# Sequence edits to a minibinder against a YybH family protein

The target was a YybH family protein from Endozoicomonas atrinae, of which the sequence used may represent one domain. Its site was largely helical, running along the N-terminal helix and onto a neighbouring helix and nearby loops.

Target sequence: MSEPDVARSMVNLHFSQIAASYKNKNIKELISHYTEDIDLLFWNDIGRPITNRQELALWYEELFSQNDVVSISFQINQVYRCEDVLATASQWKITLKRPDDDSPLEELSLRTTHIFKRQNSNHWLICHLHASPVPSVST

Starting 66-residue minibinder: MMTLAEALQALGDLIQDTDASEEDVIEAIAFHEEYMDIDEDDEEGREKLRKKVKRLIRKLRRKRRR

Co-folded model of the target and the binder:
């Protein structure tokens, strides 16, 4: 007896589009997944929290100026819904390459929480992201 | 004419604006997964996927009528 199947599928679609946008370096599409309102918080594993779409766009511009995204994937661990809010837990893996041929690949493993707020119907936007790193595999 | 990437984005936007069934949402997810796996050099595979994406877009546009 669960209502979250549709919600989990919608979260998956949002993440699938985000992953594709990383591959395409499509900043306009990336920021379109986030709210424009004053309660936006994008708090990844590096740097200070970002609280609006314009700062987020600058963050993505810097990311893509320094890196190519070799691969990006996600796995959704949990989706919780209360009325017009979704709280989600997911794991992301991102492999980055500097444009320099000699640089090694950088792999990021992140545990990420997203909060989505419903705008209308099936239209959800992310108002909160917090990501923390998973230590890399020991060698 | 929309590229594959543009069609995938349009599909996602349309799903948000309609009462798409979970089956349709799952199909859209699968198209994005296929997109991420297709080599950029695979013109035939990319065109086949673009046609599948456009077919779902047309299905959802018909559902928007009430």
């Amino acid at each position: 007896m669960s209502e979250p199947d549709v919600a989990r599928s919608m979260v998956n679609l949002h993440f699938s589009q985000i992953a594709a946008s990383y591959k395409n370096k499509n900043i306009k599409e990336l920021i379109s997944h986030y709210t424009e309102d004053i309660d936006l918080l994008f708090w990844n594993d590096i740097g200070r929290p970002i609280t609006n779409r314009q700062e987020l766009a600058l963050w993505y511009e810097e990311l893509f100026s320094q890196n190519d995204v070799v691969s990006i994937s996600f796995q959704i661990n949990q989706v919780y819904r209360c009325e017009d809010v979704l709280a989600t837990a997911s794991q992301w893996k991102i492999t980055l390459k500097r444009p320099d041929d000699d640089s090694p690949l950088e792999e990021l493993s992140l545990r990420t929480t997203h909060i989505f707020k419903r705008q209308n119907s099936n239209h959800w936007l992310i108002c909160h992201l917090h990501a923390s790193p998973v230590p890399s595999v020991s060698t | 004419m929309m590229t594959l990437a543009e069609a995938l984005q349009a599909l996602g936007d349309l799903i948000q604006d309609t009462d798409a069934s979970e089956e349709d949402v799952i199909e859209a997810i699968a198209f994005h997964e296929e997109y991420m796996d297709i080599d950029e050099d695979d013109e035939e595979g990319r065109e086949k996927l673009r046609k599948k994406v456009k077919r779902l877009i047309r299905k959802l546009r018909r559902k928007r009528r009430r």

Nothing was measured in a laboratory: all structures were predicted, and each effect was judged from a computed assessment of the interface.

Initially, the binder's second helix lay along the target from Asp5 to Asn24, with binder Val25 and Ile29 against the patch around target Met10 and Leu13. Its first helix shared that patch and reached target Gln17, Glu29 and His123. Each variant was made from, and compared with, the best design so far, termed the parent sequence.

(1) Editing aspartate 13 to glutamine and valine 25 to isoleucine improved the modelled interface. Binder position 13, in the first helix, had no steady contact before or after. Isoleucine met target Ser9, Met10 and Leu13 as valine had, perhaps filling the patch more fully, and binder Tyr35 gained packing against target Asn24. Neither edit was isolated, and both were carried forward.

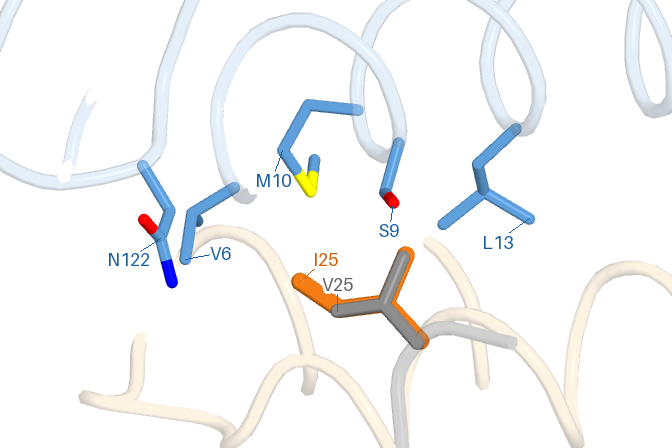
Valine 25 to isoleucine beside target Ser9, Met10 and Leu13, with the old side chain gray, the new orange and target residues blue. Throughout, dashed lines are the polar contacts of just the one model drawn; the text counts only contacts that most of the models share.

(2) With alanine 5 to glutamine, glutamine 16 to threonine and isoleucine 38 to aspartate, the variant ranked far worse. It could not be placed confidently. Binder positions 5 and 38 had only grazed the target, whereas Gln16, in the first helix, had hydrogen-bonded to target His123, possibly beyond threonine's reach.

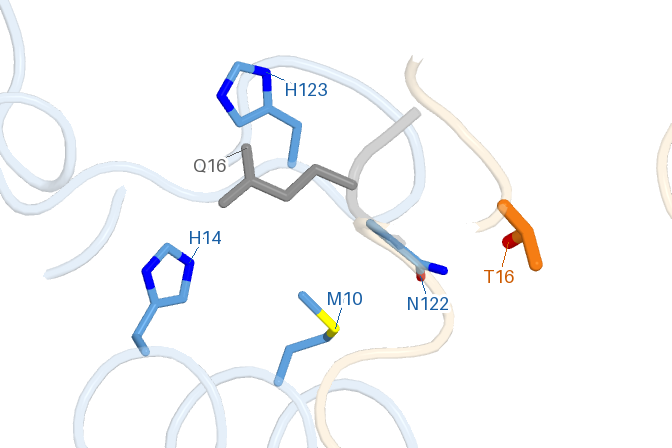
Glutamine 16 to threonine, superimposed near target His14 and His123.

(3) Alanine 20 to asparagine and tyrosine 35 to tryptophan made the modelled interface deteriorate sharply, leaving no reliable pose. Binder Ala20, in a loop, had been peripheral. Binder Tyr35 had rested on target Ala20 and hydrogen-bonded to target Asn24, an arrangement that a larger ring without a hydroxyl might not reproduce.

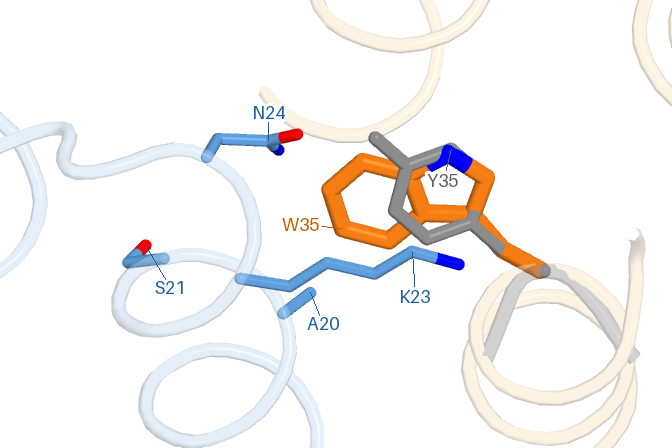
Tyrosine 35 to tryptophan, superimposed near target Ala20 and Asn24.

(4) Isoleucine 25 to glutamine with alanine 30 to aspartate, both in the second helix, ranked far worse. The pose shifted, and the new residues merely brushed target Gln17 and His123, respectively. Hydrogen bonds to target Ser9 and Asn122 also disappeared. A polar amide probably suited the hydrophobic patch at target Met10 and Leu13 poorly.

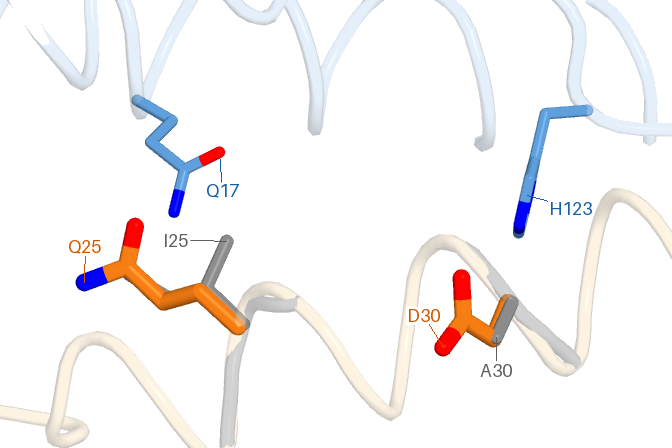
Isoleucine 25 to glutamine and alanine 30 to aspartate, superimposed near target Gln17 and His123.

(5) After alanine 20 to valine, glutamate 22 to arginine and alanine 28 to leucine, the modelled interface deteriorated greatly. Binder Glu22, early in the second helix, had hydrogen-bonded to target Ser9 close to the like-charged Asp5, while both alanines had been marginal. Arginine might have relieved that repulsion, but without a dependable pose the result remained unexplained.

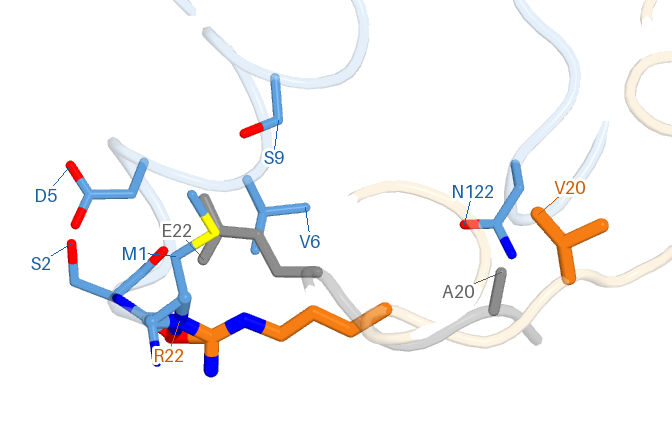
Glutamate 22 to arginine and alanine 20 to valine, with target Asp5, Ser9 and Asn122.

(6) Glutamine 9 to threonine, glutamine 16 to arginine and isoleucine 38 to methionine together ranked better. Where binder Gln16 had engaged only target His123, arginine made a backbone hydrogen bond there, lay against target His14 and His33, hydrogen-bonded to target Gln17, Ser32 and His33, and formed a salt bridge with target Glu29. Its reach and charged guanidinium group plausibly explained the gain, although the edit was not isolated. Binder Thr9 exchanged a hydrogen bond to target Glu29 for a backbone one to Gln17, and binder Met38 made no lasting contact. Binder Gln13 and Asp19 gained hydrogen bonds to target Glu29 and Ser121, respectively. All three edits entered the parent sequence.

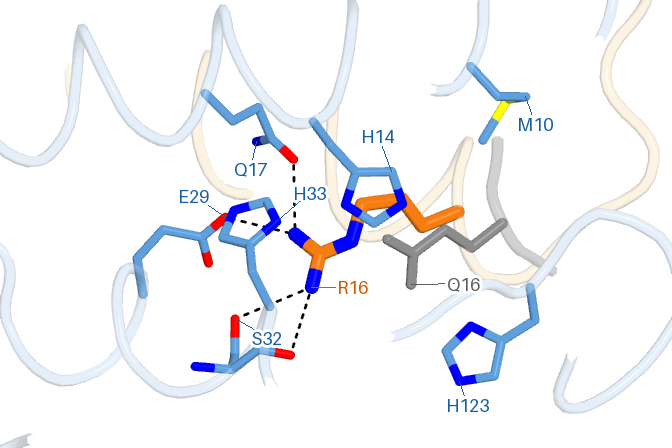
Glutamine 16 to arginine among target His14, Gln17, Glu29, Ser32, His33 and His123.

(7) The variant carrying aspartate 17 to glycine, histidine 32 to isoleucine and methionine 36 to leucine ranked far worse. The binder adopted another pose: its residue 32 left target Ser16 and Gln17 for Val6, Ser9 and Met10, and its residue 36 left target Ala19, Ala20 and Lys23 for Met10, Arg81 and Trp124. The polar histidine may have helped keep the second helix in register.

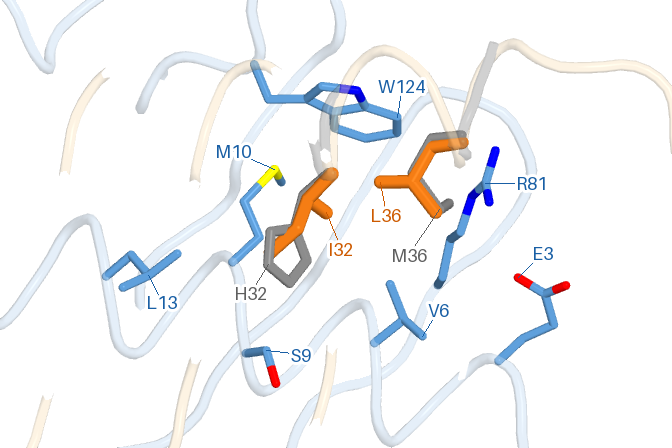
Methionine 36 to leucine and histidine 32 to isoleucine, superimposed near target Met10, Arg81 and Trp124.

(8) With threonine 9 to asparagine, glutamine 13 to arginine and methionine 36 to leucine, the modelled interface deteriorated. Leucine kept methionine's partners, but asparagine lost the backbone bond to target Gln17. Binder Arg13 formed a salt bridge with target Glu29, while binder Arg16 lost its packing against target His33 and its backbone bond to His123. The neighbouring arginines may have competed.

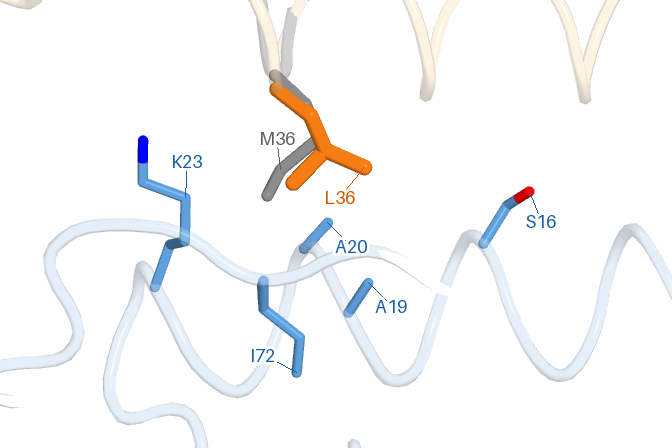
Methionine 36 to leucine beside target Ala19, Ala20 and Lys23.

(9) Combining glycine 12 to histidine, arginine 16 to tyrosine and alanine 28 to isoleucine gave a far worse ranking and no trustworthy placement. Tyrosine could not supply arginine's salt bridge. Binder Gly12 and Ala28 had both lightly touched target Leu13, so bulkier replacements may also have crowded it.

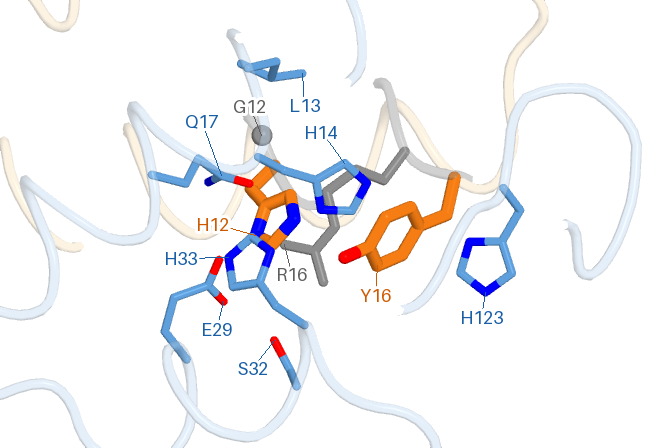
Arginine 16 to tyrosine and glycine 12 to histidine, superimposed near target Leu13, Gln17 and Glu29.

(10) Alanine 20 to lysine with methionine 36 to phenylalanine caused a large deterioration in the modelled interface, and the pose became uncertain. The alanine had scarcely reached target Asn122. Flexible methionine had lain across target Ala19, Ala20 and Lys23, where a rigid ring may have fitted poorly.

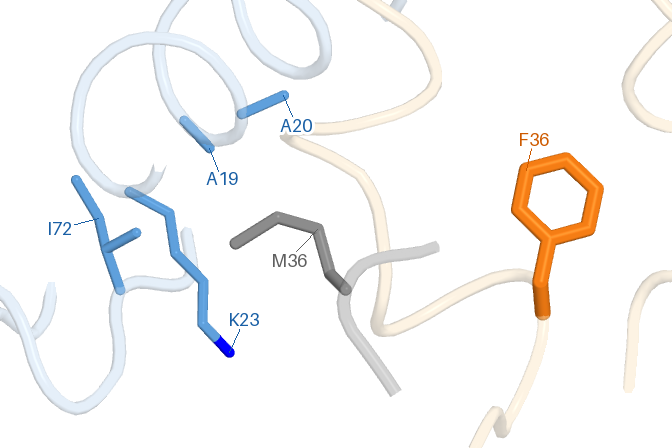
Methionine 36 to phenylalanine, superimposed near target Ala19, Ala20 and Lys23.

(11) Glycine 12 to glutamate, aspartate 19 to asparagine and glutamate 22 to aspartate ranked far worse in combination. No reliable pose emerged. Shortening binder residue 22 might have broken its hydrogen bond to target Ser9, and glutamate might have lacked room where glycine had approached target Leu13 and Gln17.

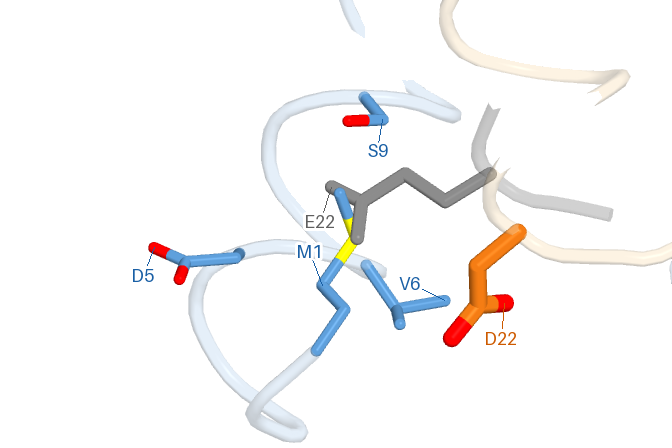
Glutamate 22 to aspartate beside target Asp5, Val6 and Ser9.

(12) Following alanine 5 to histidine, isoleucine 25 to histidine and isoleucine 29 to asparagine, the modelled interface deteriorated markedly. Binder His5 gained hydrogen bonds to target Asn24 and Asn26, as did binder Asn29 to target Asn12 and the nearby backbone. However, binder residue 25 no longer covered target Ser9 and Met10, and binder Glu22 lost its hydrogen bond. New polar contacts apparently could not replace hydrophobic packing.

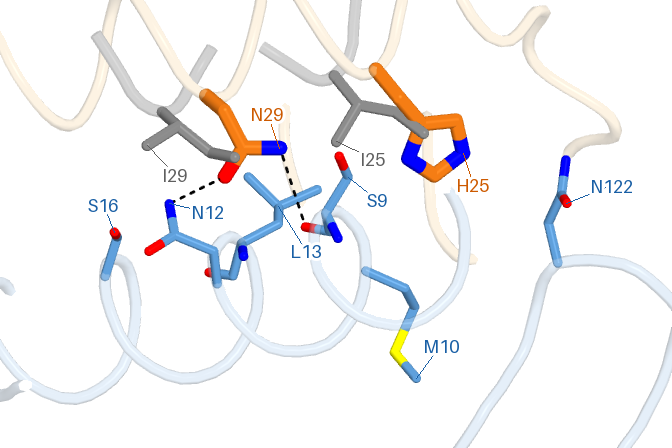
Isoleucine 29 to asparagine and isoleucine 25 to histidine, with target Ser9, Met10, Asn12 and Leu13.

(13) A variant with alanine 5 to glutamine, arginine 16 to glutamine and aspartate 19 to glutamate ranked far worse. Binder residue 16 retained only target His123, and the lengthened loop residue 19 lost its hydrogen bond to target Ser121. These losses probably outweighed the new contact between binder Gln5 and target Asn24.

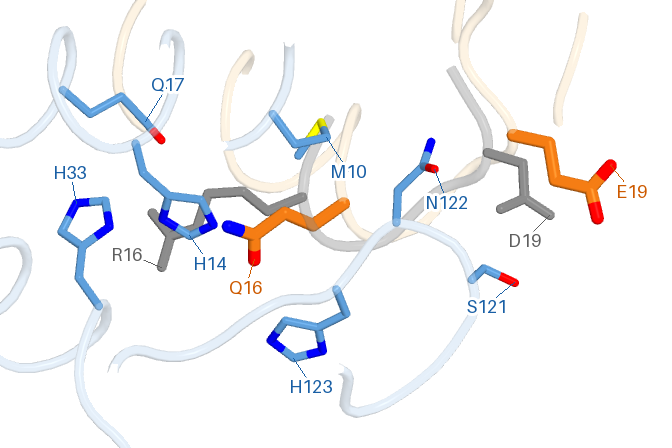
Arginine 16 to glutamine and aspartate 19 to glutamate, with target His33, Ser121 and His123.

(14) Editing arginine 16 to serine, aspartate 17 to serine and isoleucine 26 to arginine made the modelled interface deteriorate. Binder positions 17 and 26 remained marginal. Binder Ser16 touched only target His123, and binder Thr9 and Gln13 lost contacts with target Glu29, again suggesting that Arg16 had organized this polar region.

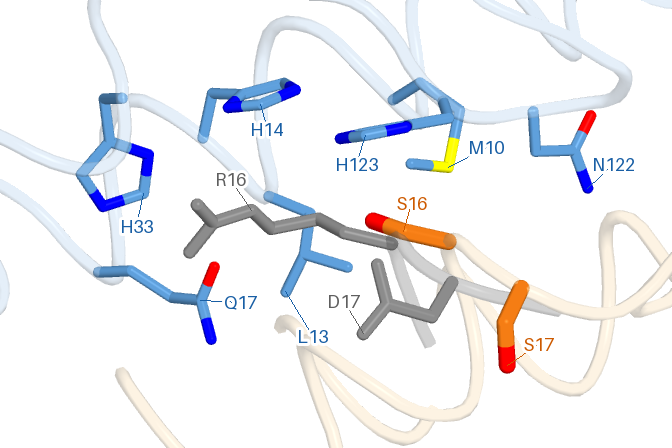
Arginine 16 to serine and aspartate 17 to serine, with target His14, His33 and His123.

(15) Aspartate 19 to glycine, isoleucine 26 to methionine and alanine 28 to glutamate yielded a far worse ranking. The binder loop lost its hydrogen bond to target Ser121, while residue 26 stayed peripheral. Binder Glu28 hydrogen-bonded to target Gln17 but lay against target Leu13. A looser loop or a charge beside hydrophobic surface could have been responsible.

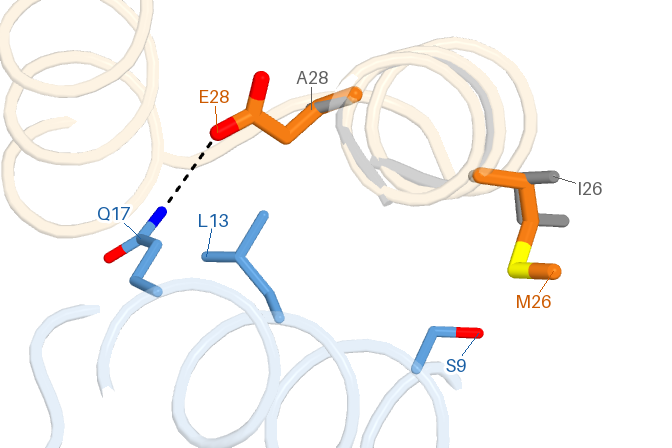
Alanine 28 to glutamate and isoleucine 26 to methionine, with target Ser9, Leu13 and Gln17.

(16) Isoleucine 15 to valine and isoleucine 26 to leucine left the ranking essentially unchanged. In the first helix, the shorter valine kept target Leu13 but lost Met10, a contact that seemed dispensable. Leucine, like its predecessor, only skimmed target Ser9. The parent sequence was retained.

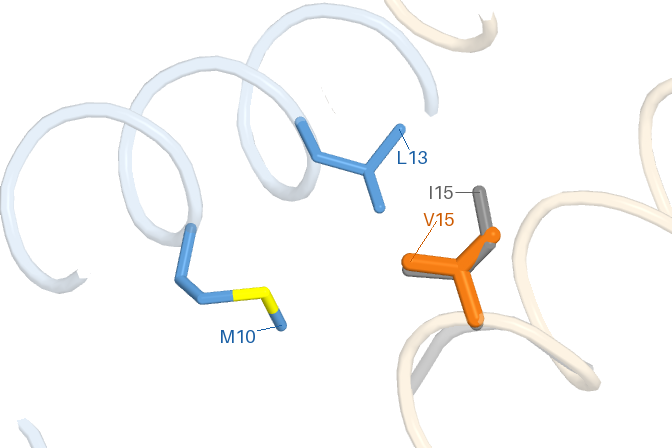
Isoleucine 15 to valine beside target Met10 and Leu13.

(17) With arginine 16 to asparagine, isoleucine 26 to asparagine and histidine 32 to isoleucine, the modelled interface deteriorated severely. In a different pose, binder Asn16 hydrogen-bonded to target Asn12 and Ser16, and binder Asn26 to target Gln17. Binder Ile32 settled on target Ser9 and Met10, as in variant 7, suggesting that it favored more hydrophobic surroundings.

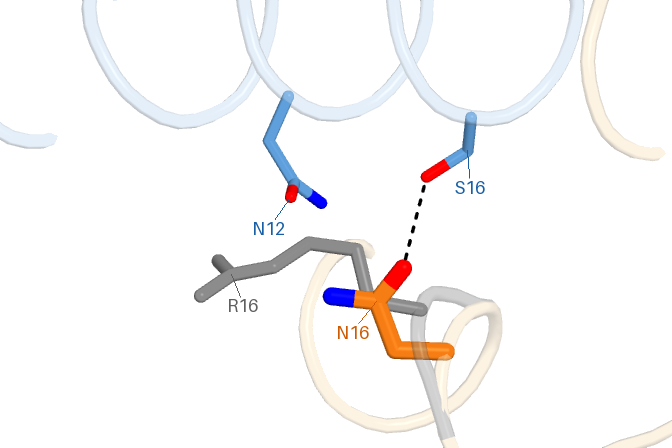
Arginine 16 to asparagine, superimposed near target Asn12 and Ser16.

(18) Isoleucine 15 to valine, paired with glutamate 40 to leucine, ranked about the same as the parent sequence. Valine again gave up target Met10, and binder loop residue 40 lost its faint contact with target Lys23. Neither contact appeared important, and neither edit was kept.

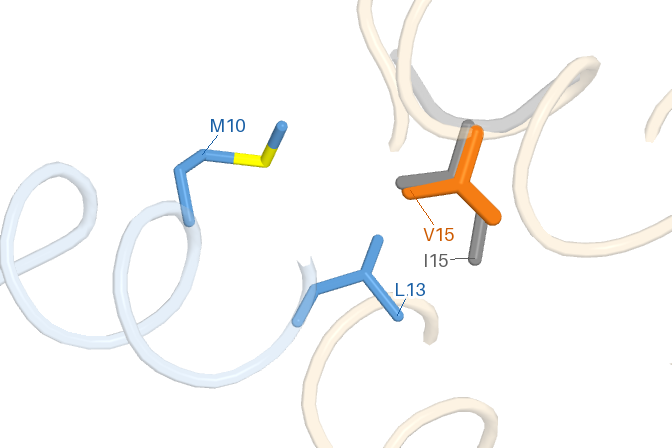
Isoleucine 15 to valine, with target Met10 and Leu13.

(19) Glutamate 22 to leucine with methionine 36 to tyrosine ranked far worse and could not be positioned with confidence. Leucine's side chain could not hydrogen-bond to target Ser9, and tyrosine, like phenylalanine earlier, may have been too bulky beside target Ala19 and Ala20.

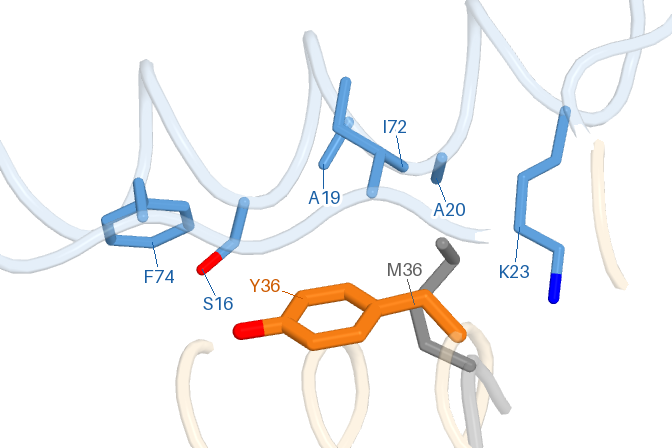
Methionine 36 to tyrosine beside target Ala19, Ala20 and Lys23.

The best design overall was variant 6, which ranked far better than the start and had a confident predicted interface. It carried glutamine 9 to threonine, aspartate 13 to glutamine, glutamine 16 to arginine, valine 25 to isoleucine and isoleucine 38 to methionine.

Final sequence: MMTLAEALTALGQLIRDTDASEEDIIEAIAFHEEYMDMDEDDEEGREKLRKKVKRLIRKLRRKRRR

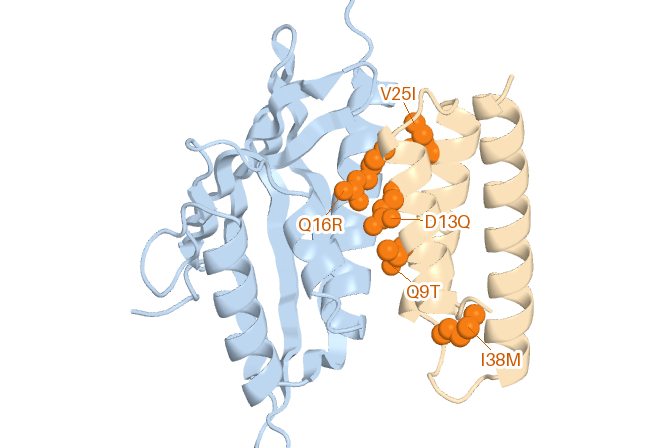
The final complex, with the target pale blue, the binder pale orange and side chains differing from the start as orange spheres.

Because edits always came in groups, preferences at single positions remained inferences. The predictions favored arginine at binder position 16, reaching target Gln17, Glu29, Ser32 and His33, with hydrogen-bonding support from binder Thr9, Gln13 and Asp19. They favored aliphatic side chains at binder positions 15, 25 and 29 over target Met10 and Leu13, with valine sufficient at 15. Along the binder's second helix, they favored keeping Glu22 for target Ser9, His32 for target Ser16 and Gln17, Tyr35 for target Asn24, and flexible Met36 for target Ala19, Ala20 and Lys23. They disfavored variants that removed Arg16 or placed polar residues at binder positions 25 or 29, bulk at 12 or 28, isoleucine at 32 or an aromatic ring at 36, even where new hydrogen bonds formed.